Biochemist: The target is the cation efflux system protein CusF from Enterobacteriaceae: MNSLSKIALFTLLSGAVFAAQAADPHAGMAMHEQPAAAQAQSISGKGVIKAIDMDNKKITIAHEAIPAVNWPPMTMRFTITPQTQLNNVKDGDSVDFTFVQQGNLSLLQDIRAQ

The starting design is an 80-residue minibinder: SPAMMAELARMIGQLEQWLILAADNGGTREEFERIWRFFLDQLPDEVREDFRRKGRPWFEREVERARREARLRRLRAAAQ

Modelled complex:
Amino acid sequence: MNSLSKIALFTLLSGAVFAAQAADPHAGMAMHEQPAAAQAQSISGKGVIKAIDMDNKKITIAHEAIPAVNWPPMTMRFTITPQTQLNNVKDGDSVDFTFVQQGNLSLLQDIRAQ
Amino acid sequence: SPAMMAELARMIGQLEQWLILAADNGGTREEFERIWRFFLDQLPDEVREDFRRKGRPWFEREVERARREARLRRLRAAAQ
Repeated sequence: MNSLSKIALFTLLSGAVFAAQAADPHAGMAMHEQPAAAQAQSISGKGVIKAIDMDNKKITIAHEAIPAVNWPPMTMRFTITPQTQLNNVKDGDSVDFTFVQQGNLSLLQDIRAQ
Repeated sequence: SPAMMAELARMIGQLEQWLILAADNGGTREEFERIWRFFLDQLPDEVREDFRRKGRPWFEREVERARREARLRRLRAAAQ
């Protein structure tokens, strides 16, 4: 791909223009309550297990949208680690799960049948 | 407006990221269609129909590019 395709699409579709300009007031304080910097940023999802591959340490989940990371409904491969709580899930289970992102990988923390 | 153009650029970049993720995970035609529909639903009402009508050829090229990149990545991994 190249930037030209992005520019062409953007230019072509920019005919509908919002008149509103976003005023960006100062957010007040840069510091929240006690930060969770010492803890992994856990992300929750829901979906259906499509495959479990213990040899490659992957669980394939057709998940619903995950707004916290702006992911649409899609089927993704999540990584099993030694710390992952698997809770005896199997193919076809409707599950609730949590994960953290590390580089290009989504590392499962916990996955359990609904 | 510059604000509108910046927001659309961000959303277009997000779509491209979603297509790469889907392609890396063996995404099916049905999956790419769901991603396209989800993207359109997130657009401001003022531009949604224009994207639906005019953006389809671009979307199809981006899907093909994402699939090609995923295939090449797999081929390189297998060659090592």

What is the site like?

Structural biologist: It includes a helical stretch of CusF around Lys6 to Ser14, and a loop and strand running from Asn70 to Arg77. All structures and binding effects here are computed, with no experimental measurement behind them. The starting binder, our first baseline, has no reliably predicted position on the target.

Biochemist: How would you classify the effect of the binder mutations Leu8Phe/Glu31Ile?

Structural biologist: Predicted binding is decreased. Position 8 in helix 1 becomes aromatic, and position 31 in helix 2 trades an acid for a hydrophobe. Neither design docks convincingly, so contacts offer no explanation.

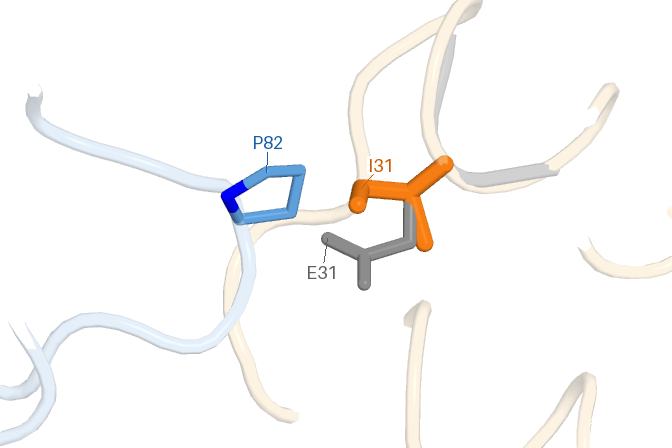
Glu31Ile near target Pro82, with the old binder laid onto the new pose, the old side chain gray, the new one orange and target residues blue. These views use one predicted model apiece and draw its polar contacts as dashes; only those that persist from model to model count as bonds in the text.

Biochemist: Tell me whether Glu31Gln/Arg65Phe gains or loses affinity.

Structural biologist: It loses predicted affinity. The mutations remove a charge each from helices 2 and 3, and the binder's placement stays uncertain.

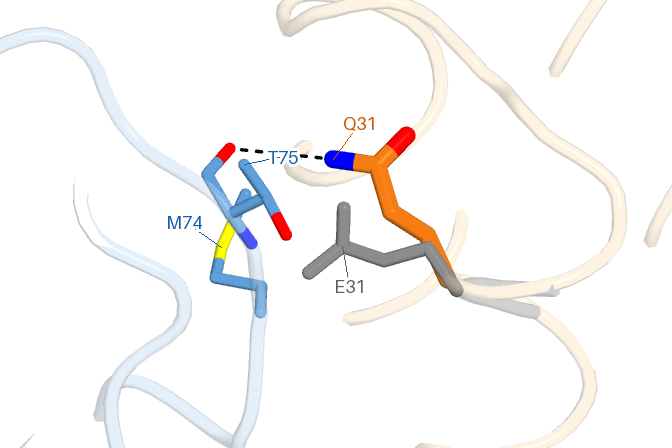
Glu31Gln near target Met74 and Thr75, with the old binder laid onto the new pose.

Biochemist: Is Ala6Lys/Trp18Phe worse at binding than the baseline?

Structural biologist: Yes, it is predicted to be worse. Helix 1 gets an extra positive charge and a smaller aromatic ring, with no dependable interface to interpret.

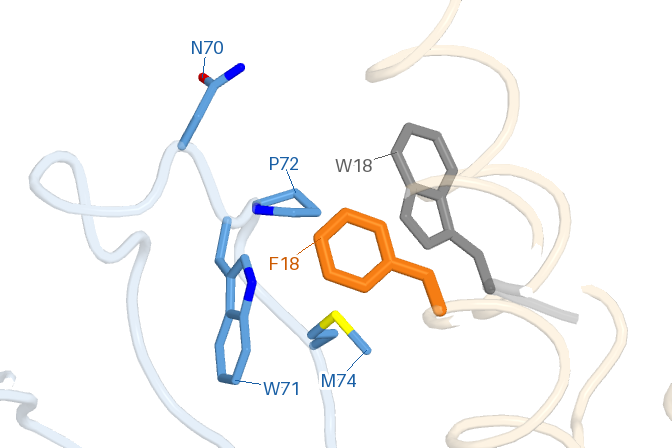
Trp18Phe beside target Asn70, Trp71, Pro72 and Met74.

Biochemist: If we make Leu8Val/Glu31Val, do we lose affinity?

Structural biologist: Yes, computed affinity falls. Beta-branched valine generally suits helices poorly, which might contribute, but the binding geometry remains unresolved.

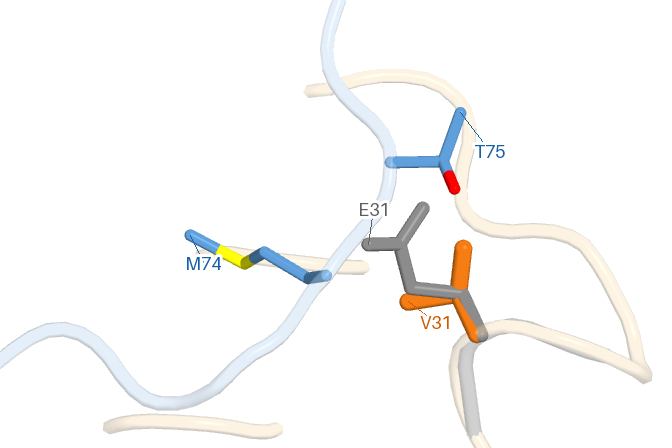
Glu31Val near target Met74 and Thr75, with the old binder laid onto the new pose.

Biochemist: Is binding lower or higher after Met4Leu/Glu16Ser/Trp18His/Ile35Val?

Structural biologist: Lower, in the prediction. These changes to helices 1 and 2 mostly trim side chains, and no clear binding mode emerges. The starting design remains the baseline.

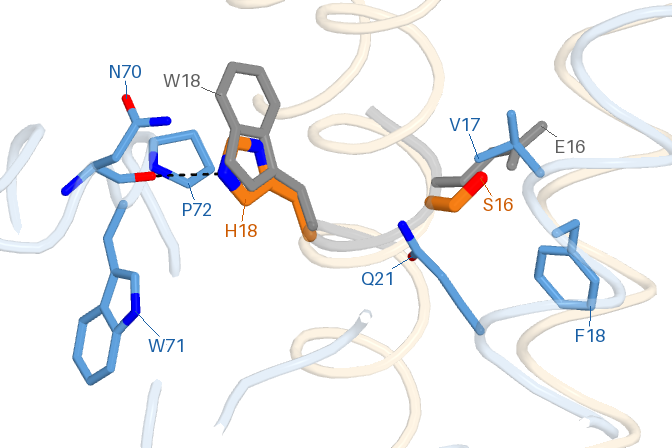
Trp18His and Glu16Ser with target Phe18, Gln21, Asn70, Trp71 and Pro72, the old binder laid onto the new pose.

Biochemist: Does Arg34Ala leave binding increased, decreased or unchanged?

Structural biologist: Greatly increased, by prediction. The binder now takes a defined position, with Ala34 in helix 2 resting against target Pro73. A methyl group plausibly allows a close approach that long, charged arginine obstructs. The binder's Trp18 and Phe38 also sit against that target loop. This variant becomes the baseline.

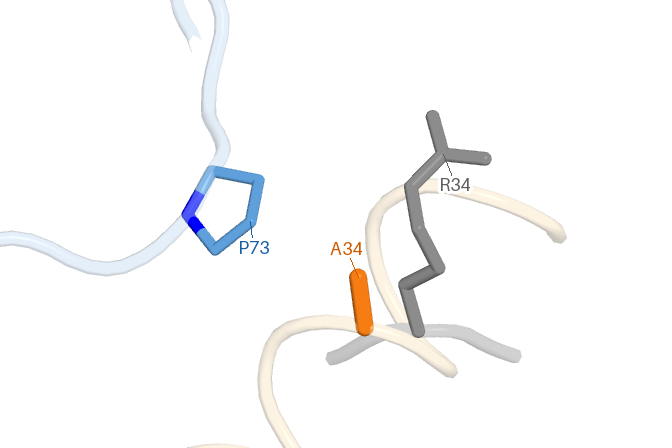
Arg34Ala beside target Pro73.

Biochemist: Does Ala34Tyr gain or lose affinity?

Structural biologist: It loses a great deal of predicted affinity. Alanine fits against target Pro73, whereas with tyrosine the binder cannot be placed reliably. Like arginine, the ring is probably too large for this spot.

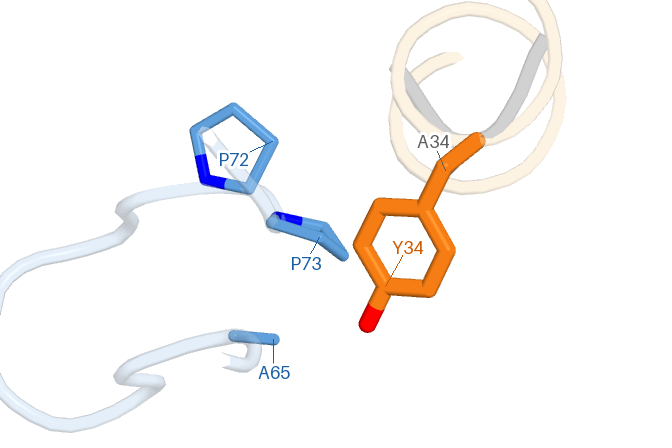
Ala34Tyr laid onto the earlier pose, with target Ala65, Pro72 and Pro73.

Biochemist: Is Glu16Arg/Glu30Ala/Ala34Arg/Arg68Leu a worse binder than the baseline?

Structural biologist: Yes, it is modelled as far worse, and it docks differently. Binder position 16 trades a salt bridge with target Lys6 for packing against target Phe18. The restored Arg34 only grazes target Thr75, losing alanine's fit on the proline. Binder positions 30 and 68 make no consistent contact either way, so I suspect the other two mutations, though neither is isolated here.

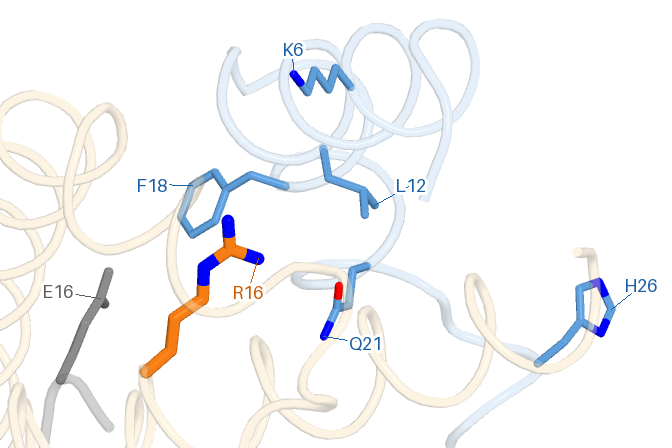
Glu16Arg with target Lys6, Leu12, Phe18, Gln21 and His26.

Biochemist: If we make Lys54Gly, does it cost affinity?

Structural biologist: No, predicted affinity is about the same. Lys54 in binder helix 3 lies against target Leu12 and Leu13, contacts that glycine gives up. The binder shifts, and its Trp58 leaves target Ser5. That packing appears dispensable, but with no gain, the baseline keeps lysine.

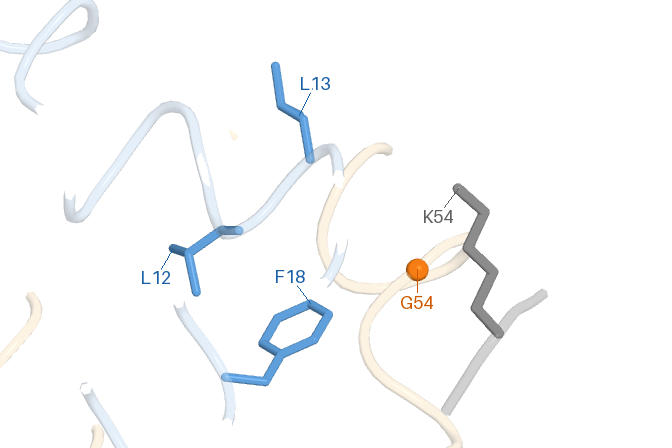
Lys54Gly with target Leu12, Leu13 and Phe18.

Biochemist: Is binding lower or higher with Trp18Gln/Phe38Trp?

Structural biologist: Much lower, as computed. In the baseline, binder Trp18 covers target Asn70, Pro72 and Met74, while binder Phe38 meets target Ala65, Asn70, Trp71 and Pro72. The variant has no settled placement. Glutamine removes a broad aromatic face and tryptophan may crowd the loop; either could be responsible.

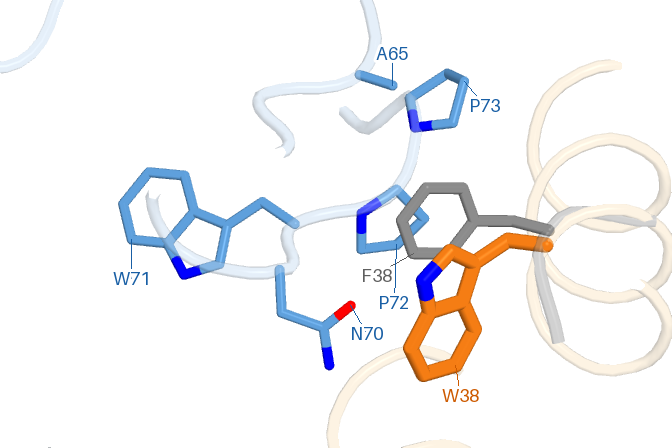
Phe38Trp laid onto the earlier pose, with target Ala65 and Asn70 through Pro73.

Biochemist: Classify the effect of Arg10Tyr/Asn25Asp/Glu31Pro/Phe51Arg for me.

Structural biologist: Predicted binding is sharply decreased, and docking becomes uncertain. The baseline's Arg10 has no regular partner, but its Asn25 hydrogen-bonds to the target's Arg77 and Thr75 backbone, its Glu31 bonds to target Thr75, and its Phe51 touches target Leu9 and Leu13. Aspartate lacks asparagine's donor group, proline can break a helix, and arginine puts charge against leucines. Any of these could hurt.

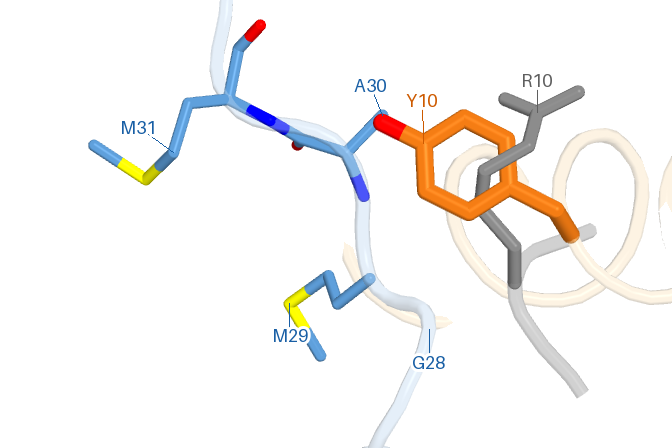
Arg10Tyr laid onto the earlier pose, with target Gly28, Met29, Ala30 and Met31.

Biochemist: Tell me whether Glu16Lys/Gln42Asn gains or loses affinity.

Structural biologist: It loses heavily in the prediction, leaving no trustworthy pose. Binder Glu16 pairs with target Lys6, so reversing its charge could bring repulsion. Binder Gln42 hydrogen-bonds to target Asn70, which the shorter asparagine may not reach. This variant cannot separate the two.

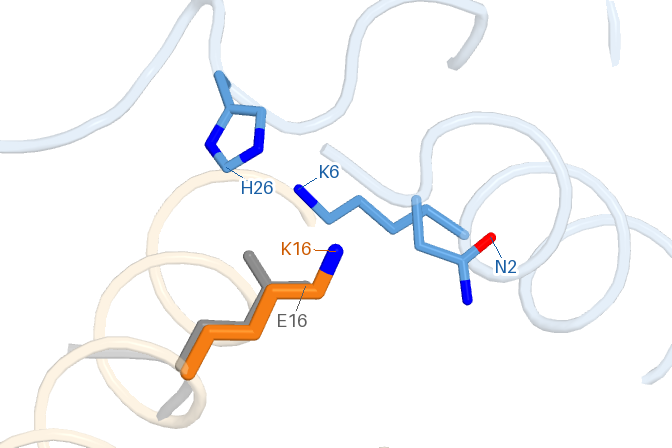
Glu16Lys laid onto the earlier pose, with target Asn2, Lys6 and His26.

Biochemist: Is Glu16Leu/Phe38Leu worse than the baseline?

Structural biologist: Yes, expected binding is far worse, with the placement unresolved. Leucine at binder position 16 cannot form the salt bridge to target Lys6, and at 38 it lacks the flat ring that meets target Trp71 and Pro72. Hydrophobicity alone seems unable to replace this pair.

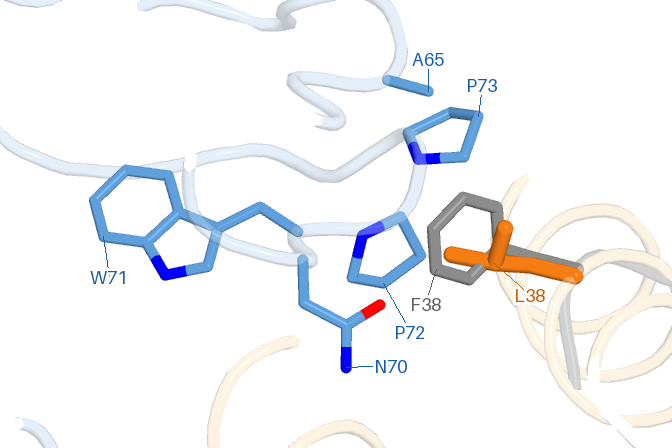
Phe38Leu laid onto the earlier pose, with target Ala65 and Asn70 through Pro73.

Biochemist: If we make Trp18Phe alone, do we lose affinity?

Structural biologist: Yes, modelled affinity falls steeply. Tryptophan spans target Asn70, Pro72 and Met74; with phenylalanine, the binder has no clear position. Being aromatic is apparently insufficient, and the indole's size or its NH donor may matter.

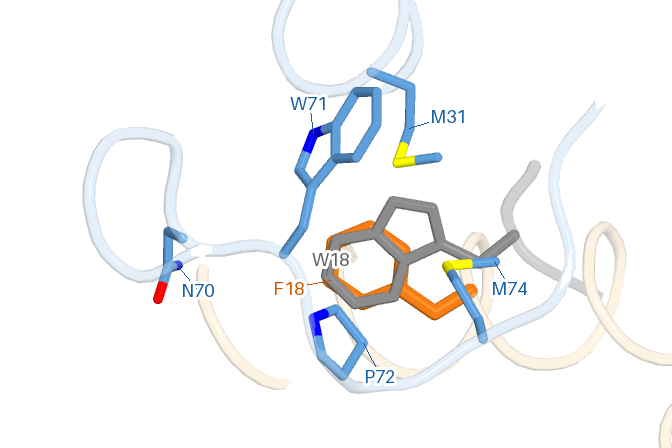
Trp18Phe with target Met31, Asn70, Trp71, Pro72 and Met74.

Biochemist: Is binding lower or higher after Trp18Arg?

Structural biologist: Far lower, by prediction, again without a dependable pose. Arginine is large and donates hydrogen bonds, but its flexible, charged side chain is probably a poor substitute for indole against target Pro72 and Met74.

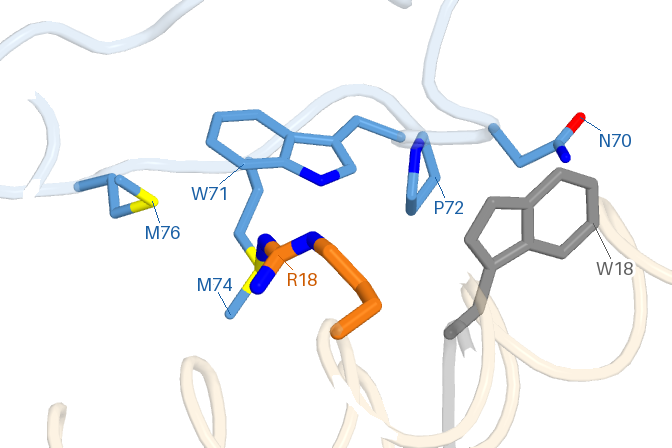
Trp18Arg with target Asn70, Trp71, Pro72, Met74 and Met76.

Biochemist: How would you classify the effect of Ile20Thr/Phe51Tyr?

Structural biologist: Predicted binding is increased. The binder shifts: its Tyr51 keeps phenylalanine's contact with target Leu13 but not Leu9, and its Trp58 leaves target Ser5. Binder position 20 has no lasting contact before or after. Both mutations add a hydroxyl, perhaps suiting exposed positions, but the contacts don't explain the gain. Both enter the baseline.

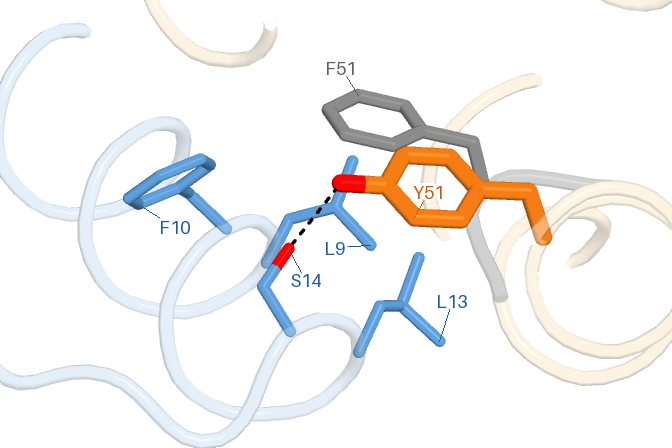
Phe51Tyr with target Leu9, Phe10, Leu13 and Ser14.

Biochemist: Does Gln14Glu/Leu21Met/Glu31Asp/Asp50Glu gain or lose affinity?

Structural biologist: It gains predicted affinity. Binder position 14 goes from brushing target Met29 to hydrogen-bonding with target Asn70. Binder Met21 keeps leucine's contacts with target Met74 and Met76 and adds Trp71. Binder Asp31 preserves the packing on target Met74 and the hydrogen bonds to Thr75, while binder Glu50 rests against target Leu13, which aspartate only skims.

As the pose shifts, the binder's Trp18 bonds to the target's Asn70 backbone, and its Phe38 leaves target Ala65. Its Asn25 moves from target Thr75 to Met76 and the Arg77 backbone. Longer reach at binder positions 21 and 50 may help, though no single mutation can take the credit. All four are kept.

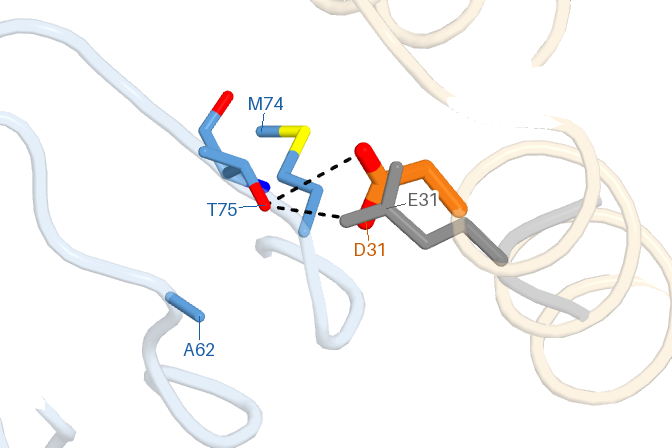
Glu31Asp with target Ala62, Met74 and Thr75.

Biochemist: Which design is best overall?

Structural biologist: The one carrying Gln14Glu/Ile20Thr/Leu21Met/Glu31Asp/Arg34Ala/Asp50Glu/Phe51Tyr, predicted to bind far better than the start, with a confidently modelled interface: SPAMMAELARMIGELEQWLTMAADNGGTREDFEAIWRFFLDQLPDEVREEYRRKGRPWFEREVERARREARLRRLRAAAQ

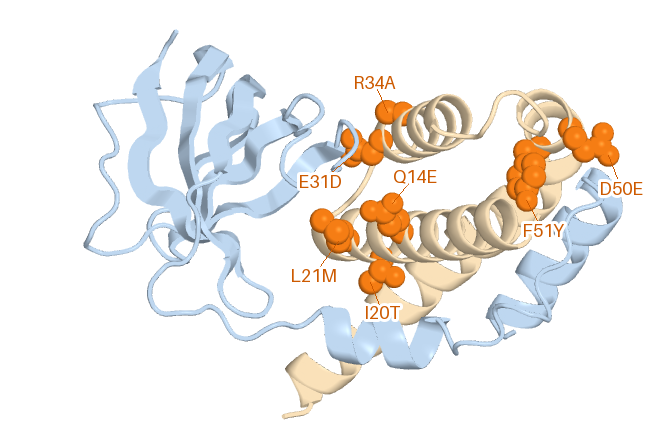
The final complex, with the target pale blue, the binder pale orange and side chains that differ from the start as orange spheres.

Biochemist: So what does CusF want from a binder?

Structural biologist: The predictions favor a close fit around the target's Asn70 to Met76 segment. The clearest evidence, from single mutations, supports a small alanine at binder position 34, although it is not among the final contacts, and tryptophan at 18. The binder's Phe38, Ile35 and Met21 complete that hydrophobic surface.

Around it, the favored design places hydrogen-bonding groups: binder Glu14 and Gln42 for target Asn70, binder Asp31 for target Thr75, and binder Asn25 for the target's Arg77 backbone. Along the target helix, acidic binder Glu16 pairs with target Lys6, while binder Glu50, Tyr51 and Trp58 cover the target's Leu9, Phe10 and Leu13 patch. Those roles rest on modelled contacts and combined mutations, so they are less certain. Binder Lys54 appears replaceable.

The predictions argue against bulky residues at binder position 34 and against replacing its Trp18. More tentatively, they disfavor losing the acid at 16, resizing the ring at 38, and introducing proline at 31 or positive charge at 51.